# Mutating a nanobody against an archaeal SCP2 domain

Target sequence: MNGSQNENLIGFASLMHNQFVRPLENSEKFKERYKDVNLQLFFNITDASHSAVLILKNGIIDIEGIAQVDKDELEKARNQCDAMVETDMKTFVTMNDMSMIKTLGKIISGKLKIKGGKHLKLLQELRVLAEEEDAQDFF

Starting nanobody (VHH): QVQLVESGGGLVQPGRSLRLSCAASGYTISGKYMAWYRQAPGKQRELVASIFDAEFIYYADSVKGRFTISRDNGKNTVYLQMNSLKPEDTAVYYCNVKGRNYWGQGTQVTVSS

Predicted structure:
């Protein structure tokens, strides 16, 4: 699969690609630590032009963009991915700044839907590693 | 090292405008998700605005319609145009690469009669 050449790598999908794939795709630390990991994480940003699937497959990381107008592909991702975060852009960009009470309120009201939440710990680990690799590009 | 330097802060009267700049060095901001945060004395730091591209732009409700975030990738610089300033906008404003722990030193904005 060659998701980095997907015509839908724009908007939110391009953001995710730049945050995770660019710093990690050539990282030996990433390849070694995640060589046996196979996961697909669906980020459905309902008011964006594109949503994204983060793909981890045997030490390879990629992003597939899905146009928000492509309802069939969005439904496939919802059903096939190991985890899902579904929300609007405002909630997504503020999630790390929200209190636990505000986060719970978003879940109860349906503004934030999470499926397969056990995999979200891995996302935090990926963020840390991506930051380390991104910083090393200046030395 | 990644270095972000904010400038353009100052003391202004309510209703006036300021334009903040964040110049990056040792880091290319093109294709990156950039943000402005602010922190008032005794308060937690809050997200004010962020920008990835023309579609993916965020503003906090308290500043929407008054503040505009923009970028000039050629100058490796992010801007925050702040119009119709209110006393509650008084804070230290920080530039940040969103999703990374890369922060500037901050620039003080004080809105007071």
């Amino acid at each position: 699969m060659n998701g980095s050449q997907n015509e839908n790598l724009i908007g939110f999908a391009s953001l995710m690609h730049n945050q995770f794939v660019r710093p990690l795709e050539n990282s030996e630390k990433f390849k070694e630590r995640y060589k046996d990991v196979n996961l697909q994480l669906f980020f459905n940003i309902t008011d964006a032009s594109h949503s994204a699937v983060l793909i981890l497959k045997n030490g390879i990381i990629d992003i597939e963009g899905i146009a928000q107008v492509d309802k069939d592909e969005l439904e496939k991702a919802r059903n096939q991915c190991d985890a899902m975060v579904e929300t609007d852009m405002k909630t997504f960009v503020t999630m790390n700044d929200m209190s636990m009470i505000k986060t719970l309120g978003k879940i109860i009201s349906g503004k934030l839907k999470i499926k397969g939440g056990k995999h979200l710990k891995l996302l935090q680990e990926l963020r840390v590693l991506a930051e380390e690799e991104d910083a090393q590009d200046f030395f | 090292q990644v270095q972000l330097v904010e400038s353009g802060g100052g003391l202004v009267q309510p209703g006036r405008s300021l334009r903040l700049s964040c110049a990056a060095s040792g880091y290319t901001i093109s294709g990156k998700y950039m943000a402005w945060y602010r922190q008032a004395p005794g308060k937690q730091r809050e997200l004010v605005a962020s920008i990835f591209d023309a579609e993916f732009i965020y503003y906090a409700d308290s500043v929407k319609g008054r503040f505009t975030i923009s970028r000039d990738n050629g100058k490796n610089t992010v801007y925050l145009q702040m119009n119709s300033l209110k006393p509650e906008d008084t804070a230290v404003y920080y530039c940040n690469v969103k999703g990374r722990n890369y922060w500037g030193q901050g620039t003080q904005v004080t809105v007071s009669s």

The target is an SCP2 domain-containing protein from a Candidatus Lokiarchaeota archaeon, possibly just one domain of it. The site draws mainly on three helical stretches, F12 to P23, M89 to D97 and R127 to A135, along with nearby loops and the tail of the chain.

Structures and outcomes here are computed, not measured: we infer each mutation's effect from how a structure prediction model rates the interface. Each candidate is compared with the best design so far, the reference, which is initially the starting nanobody. Numbering runs sequentially along each chain and follows no antibody scheme.

## F56Y

Is F56Y good or bad for binding?

Prediction: Bad, by a wide margin.

In CDR2, F56 lies against the target's hydrophobic F12, L15, M89 and V93. Tyrosine keeps F12 and M89, but trades L15 and V93 for G11, A48 and a hydrogen bond to the S49 backbone. Accommodating the hydroxyl seems to draw the ring off a patch that suits it.

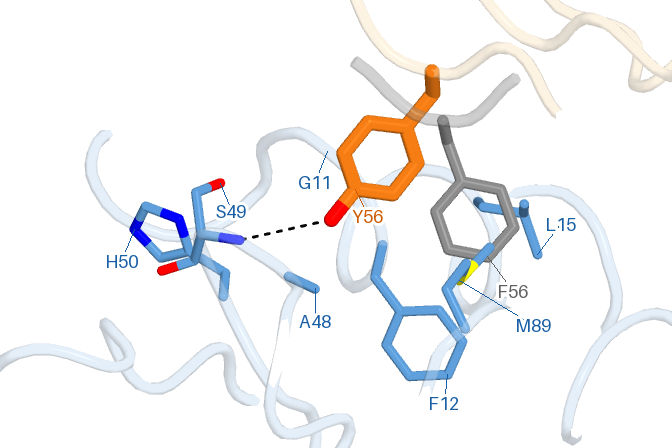
F56Y beside target F12, L15, S49 and M89, with the old side chain gray, the new one orange and target residues blue. Dashes in these pictures mark polar contacts in a single prediction; some don't hold up in repeat predictions, and the text doesn't count them.

## F52I

Is F52I bad news for binding?

Prediction: Yes, binding suffers greatly.

F52, also in CDR2, rests on the target's S14 and L15. With isoleucine, the model cannot place the nanobody reliably. Both side chains are hydrophobic, so the ring's size or flat shape probably matters.

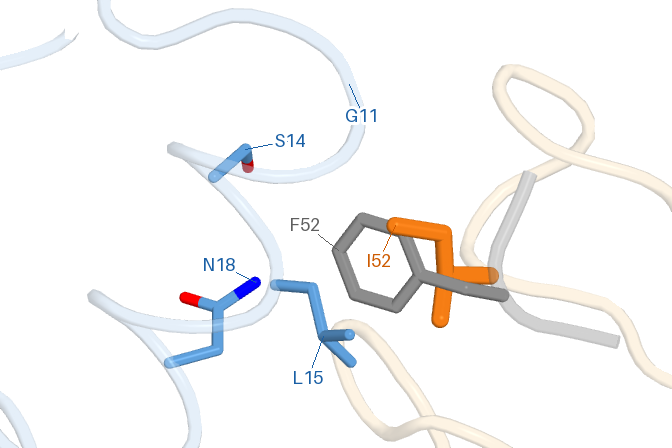
F52I with target G11, S14, L15 and N18.

## Y58G

Does Y58G compromise binding relative to the reference?

Prediction: Yes, severely.

Y58 in CDR2 covers the target's K90, V93 and T94, and the glycine candidate has no dependable binding pose. Removing the side chain presumably sacrifices that packing and may also loosen the backbone.

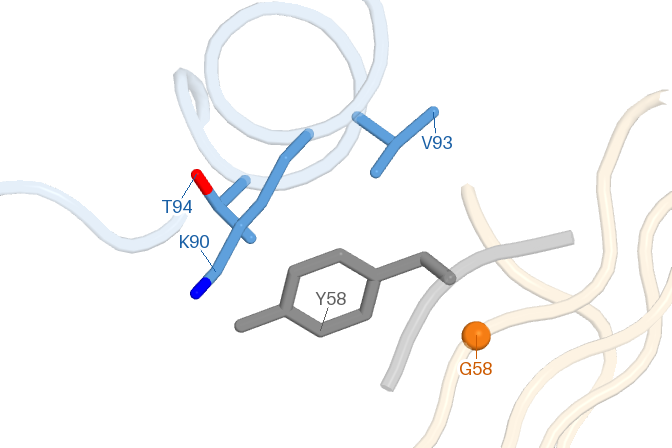
Y58G with target K90, V93 and T94.

## Y58E and Y102N

Are Y58E and Y102N together good or bad for binding?

Prediction: Very bad.

Y58 gives up the ring that meets the target helix around V93. In CDR3, Y102 gives up one that presses against target E131 and A135 and hydrogen-bonds to their backbones. Lost aromatic surface is a plausible cause, but the new pose is uncertain and we cannot divide the blame.

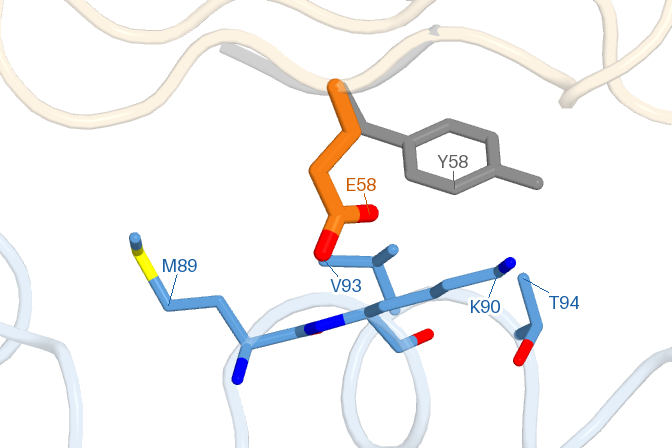
Y58E, overlaid on the reference pose, with target M89, K90, V93 and T94.

## Y102S

Does Y102S alone spell trouble for binding?

Prediction: Yes, binding falls sharply.

Where tyrosine reaches target E131 and A135, serine makes no lasting contact. Elsewhere, the binder's Y37 loses its hydrogen bond to target D97, and its R100 loses a bond to the target's Q19 backbone and packing against A130. The ring may help seat the whole nanobody.

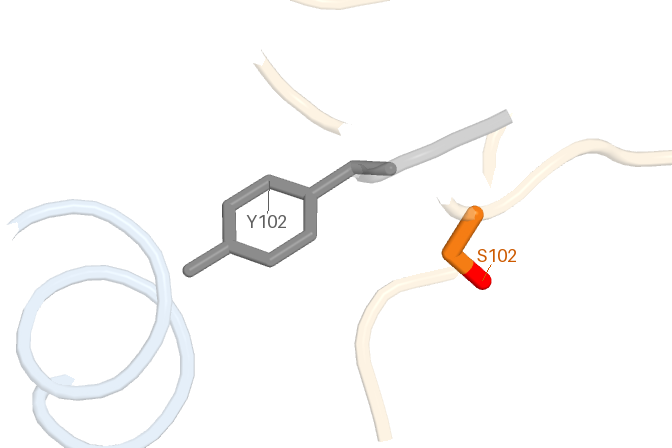
Y102S, with the old binder overlaid on the new pose and no target residue near enough to draw.

## G26I

Does G26I weaken binding compared with the reference?

Prediction: No, it is an improvement.

G26 in CDR1 only grazes the target's F138. Isoleucine packs against that ring and forms a backbone-to-backbone hydrogen bond with target F139. The binder's K98 also gains a salt bridge to target D97, and its R100 gains packing on target Q19. A branched hydrophobic side chain likely gives the aromatic tail somewhere to settle. G26I is carried forward into the reference.

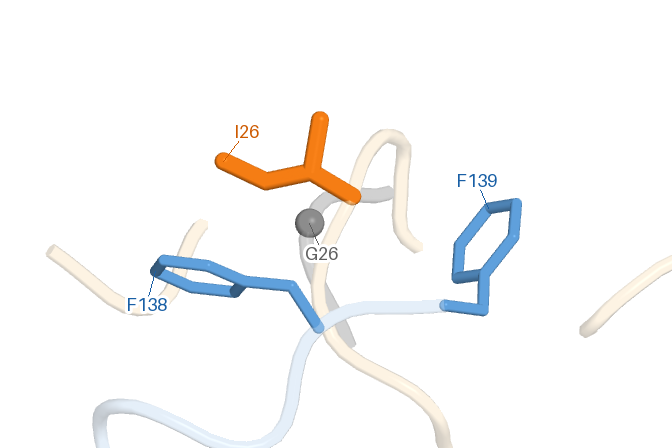
G26I with target F138 and F139.

## G99P

Good or bad for binding: G99P?

Prediction: Bad, and markedly so.

G99 in CDR3 merely brushes target Q19, R127 and E131, yet proline leaves no trustworthy pose. Such light contacts do not explain the loss. Perhaps the loop needs a backbone shape that proline's ring forbids.

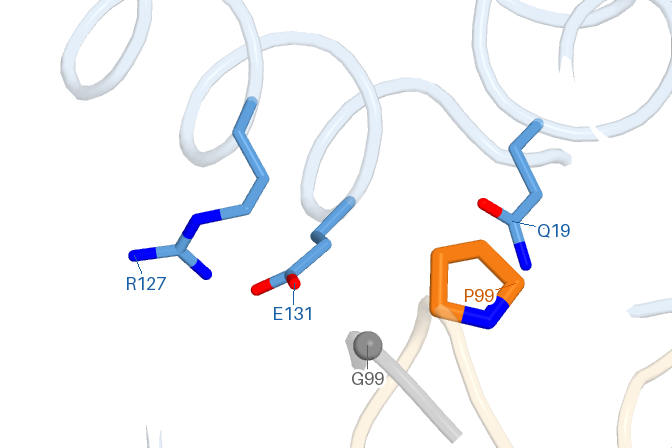
G99P with target Q19, R127 and E131.

## Y27F

Frankly, is Y27F bad news for binding?

Prediction: Yes, binding suffers badly.

Y27 in CDR1 hydrogen-bonds to target D134 and lies against D134 and D137. Lacking the hydroxyl, phenylalanine moves to target F138. The binder's Y37 also parts from target D97, and its K98 loses a backbone hydrogen bond to target Q19. The hydroxyl appears to align CDR1 with this acidic patch.

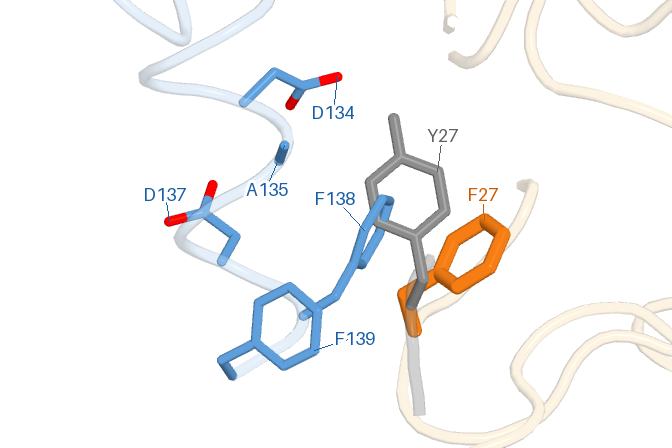
Y27F with target D134, D137 and F138.

## Y33E

Does Y33E compromise binding relative to the reference?

Prediction: Yes, heavily.

At this CDR1 position, both residues touch target L15. The losses come elsewhere: the binder's K98 drops its bonds to target Q19 and D97, and its R100 no longer packs against Q19. A charge beside leucine is probably costly to bury, and may unsettle CDR3.

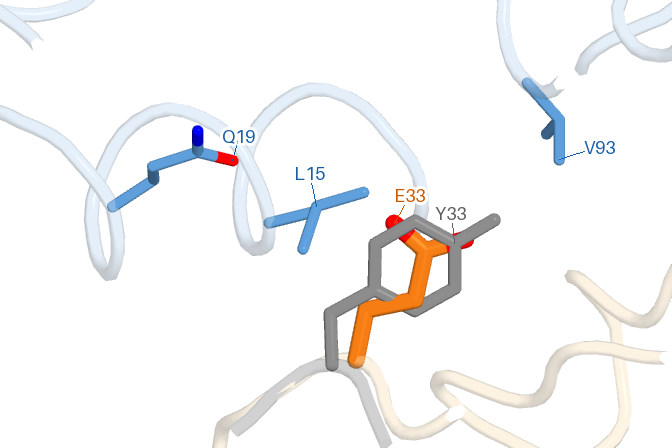
Y33E with target L15, Q19 and V93.

## Y33M and F52Y

Is pairing Y33M with F52Y good or bad for binding?

Prediction: Neither; it comes out about even.

M33 keeps target L15 and adds V93. Y52 still leans on target L15 and now hydrogen-bonds to S14, N18 and the L15 backbone. The binder's T28 gains target F138, while its K98 loses the backbone bond to target Q19. Both mutations may be tolerated, or one may offset the other. Neither is kept.

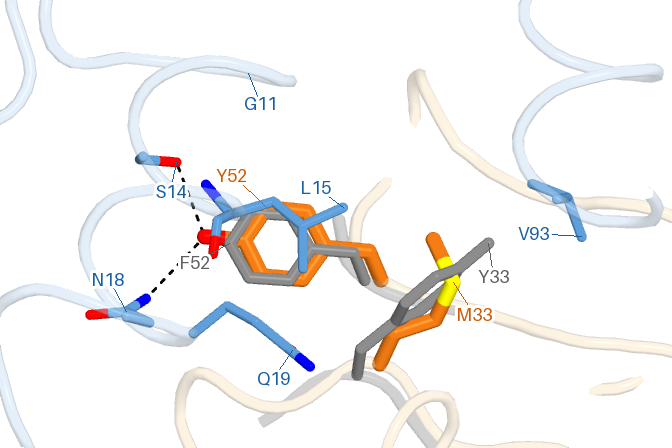
F52Y and Y33M with target S14, L15, N18 and V93.

## F52K

Is F52K bad news for binding?

Prediction: Yes, binding drops steeply.

The ring on target S14 and L15 becomes a flexible, charged chain, and the model finds no convincing placement. As with isoleucine, we can infer that this stretch of helix prefers an aromatic face.

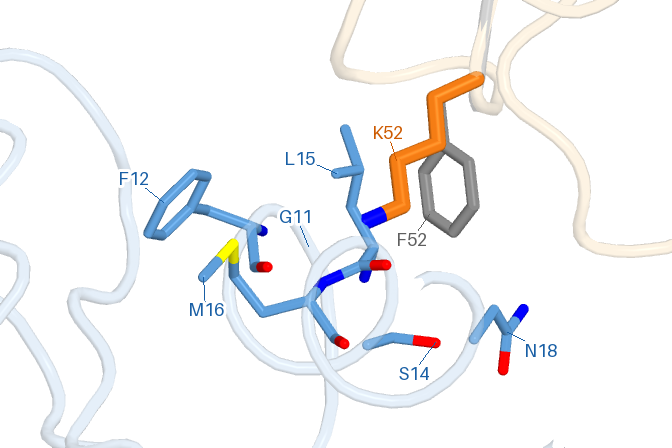
F52K, overlaid on the reference pose, with target S14, L15 and N18.

## Y27T and F56R

Do Y27T and F56R leave binding below the reference?

Prediction: Yes, far below.

Threonine is probably too short to reproduce Y27's hydrogen bond to target D134, while arginine brings charge to the hydrophobic target patch of F12, L15, M89 and V93. Either could be responsible, and the pose is too uncertain to read new contacts.

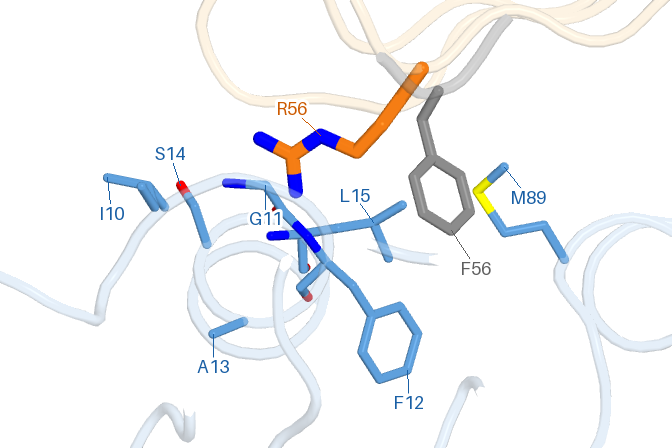
F56R, overlaid on the reference pose, with target F12, L15 and M89.

## Y33Q and F52L

Good or bad for binding: Y33Q with F52L?

Prediction: Bad, by a large amount.

Both positions still touch target L15, though L52 exchanges target S14 for G11. Farther off, the binder's I26 and R100 lose their packing on target F138 and A130 respectively, and its Y102 loses the bond to the target's E131 backbone. Removing two rings may shift how the nanobody sits, though their shares cannot be separated.

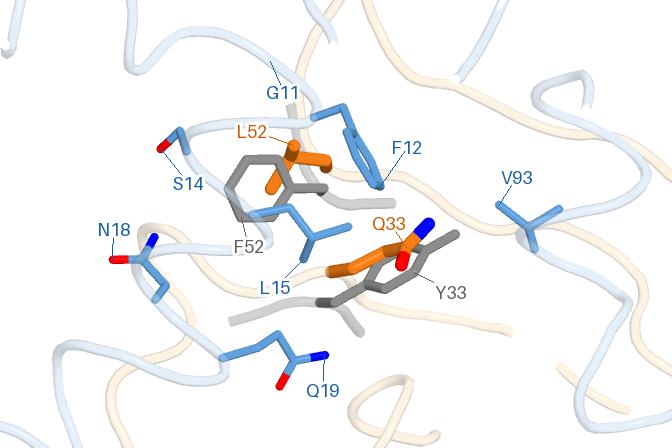
F52L and Y33Q with target G11, S14, L15 and V93.

## Y33D and Y102T

Do Y33D and Y102T spell trouble for binding?

Prediction: Yes, a great deal.

D33 stays against target L15, but T102 fails to hold target E131 and A135. The binder's Y37 leaves target D97, and its K98 loses the backbone bond to target Q19. This echoes both Y33E and Y102S, so each mutation may contribute.

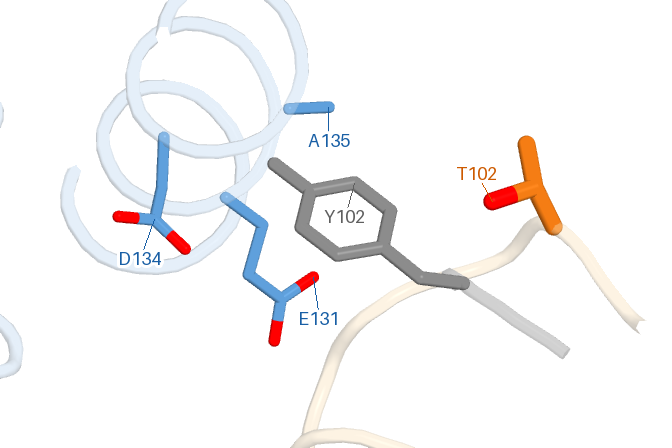
Y102T with target E131, D134 and A135.

## Y33W and Y102F

Do Y33W and Y102F compromise binding relative to the reference?

Prediction: No, together they improve it.

Where Y33 meets target L15, the larger W33 also reaches F92 and V93, spanning two helices. F102 gives up tyrosine's hydrogen bonds but lies along target E131, D134 and A135, suggesting that the ring matters more here than the hydroxyl. Broader packing may explain the gain, though neither mutation is tested alone. Both join G26I in the reference.

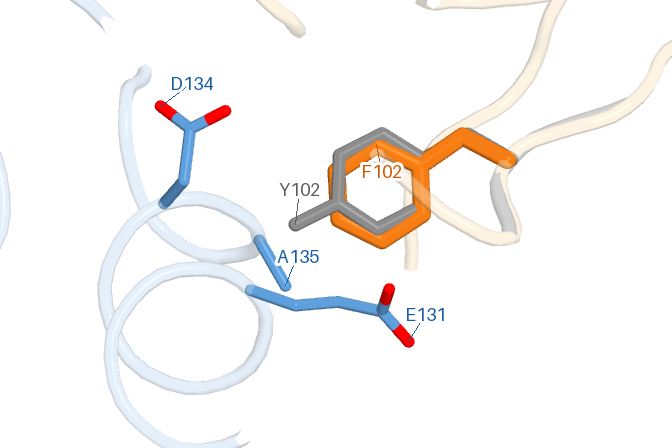
Y102F with target E131, D134 and A135.

## S50Y and Y58I

Are S50Y and Y58I good or bad for binding?

Prediction: Very bad.

In CDR2, S50 scarcely reaches target V93, while Y58 rests on target V93 and T94. The candidate cannot be placed with confidence. A bulky residue at 50 may crowd the interface, isoleucine may be a poor substitute for the ring at 58, or both.

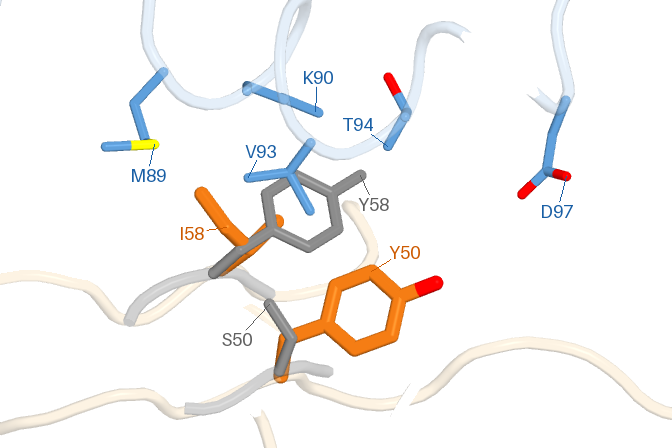
Y58I and S50Y with target K90, V93, T94 and D97.

## R100I

Is R100I bad news for binding?

Prediction: Yes, binding suffers severely.

R100 in CDR3 forms a salt bridge with target D134, hydrogen-bonds to the Q19 backbone and lies along Q19, A130, E131 and D134. Isoleucine instead meets target A135 and F138. The binder's L4, Y27 and F102 also gather on F138, while its I26 loses that contact and Y27 loses its bond to target D134. The new hydrophobic contacts apparently cannot replace arginine's polar links between two helices.

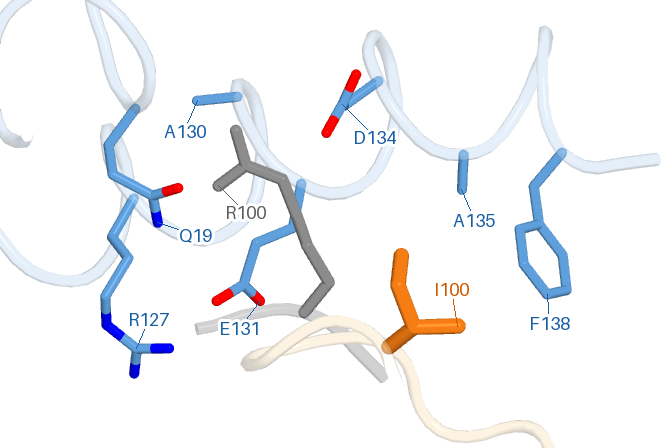
R100I with target Q19, E131, D134, A135 and F138.

## Y27V

Does Y27V weaken binding compared with the reference?

Prediction: Yes, it weakens it.

Like phenylalanine, valine leaves target D134 and D137 for F138. The binder's V2 moves from target A135 to F138, adding a backbone hydrogen bond, and its W33 gains target Q19. However, the binder's I26 loses F138 and its K32 loses a salt bridge to target D137. The new contacts may partly cushion the loss of tyrosine's hydrogen bond, but the reference stands.

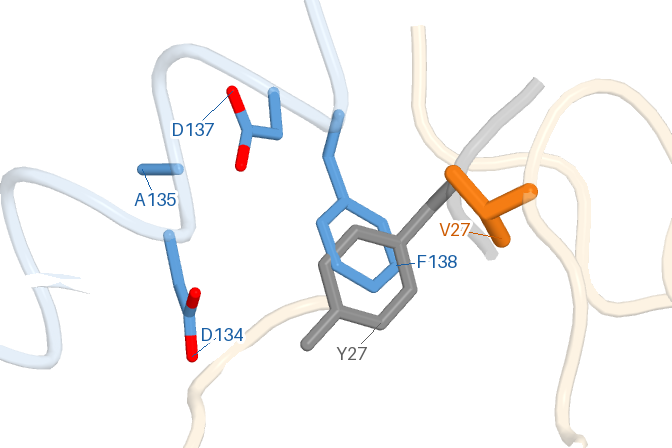
Y27V with target D134, A135, D137 and F138.

## The resulting design

The best design carries G26I, Y33W and Y102F. Its interface is modelled with confidence, and it is predicted to bind far better than the starting nanobody.

Final sequence: QVQLVESGGGLVQPGRSLRLSCAASIYTISGKWMAWYRQAPGKQRELVASIFDAEFIYYADSVKGRFTISRDNGKNTVYLQMNSLKPEDTAVYYCNVKGRNFWGQGTQVTVSS

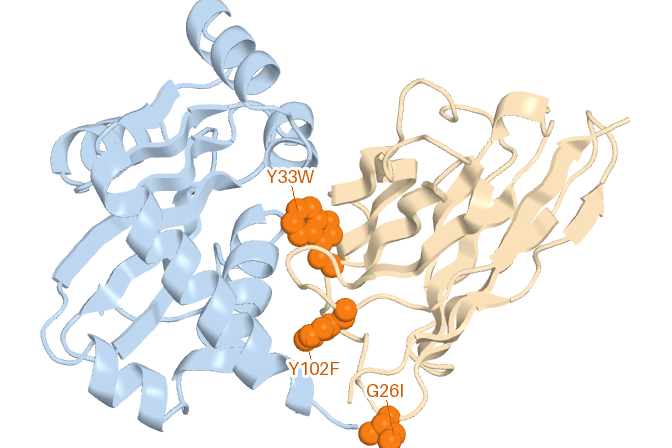
The whole final complex, with the target pale blue, the binder pale orange and the side chains that differ from the start as orange spheres.

## What does this target want from a binder?

Over the hydrophobic surface around target L15 and V93, the predictions favor a cluster of binder aromatics: W33, F52, F56 and Y58. Position 56 does poorly with even an added hydroxyl, whereas tyrosine at 52 is tolerated alongside methionine at 33.

At the target's acidic end, they favor long polar side chains, with the binder's Y27 and R100 both engaging target D134. Binder position 102 needs a ring against target E131 and A135, and phenylalanine serves in the company of W33. Isoleucine at binder position 26 supplies a hydrophobic partner for target F138.

The predictions argue against charges at binder positions 33 and 52, small residues at 58 and 102, and proline at 99. They also argue against making 27 or 100 purely hydrophobic: those side chains drift toward target F138, and modelled binding falls despite the new contacts.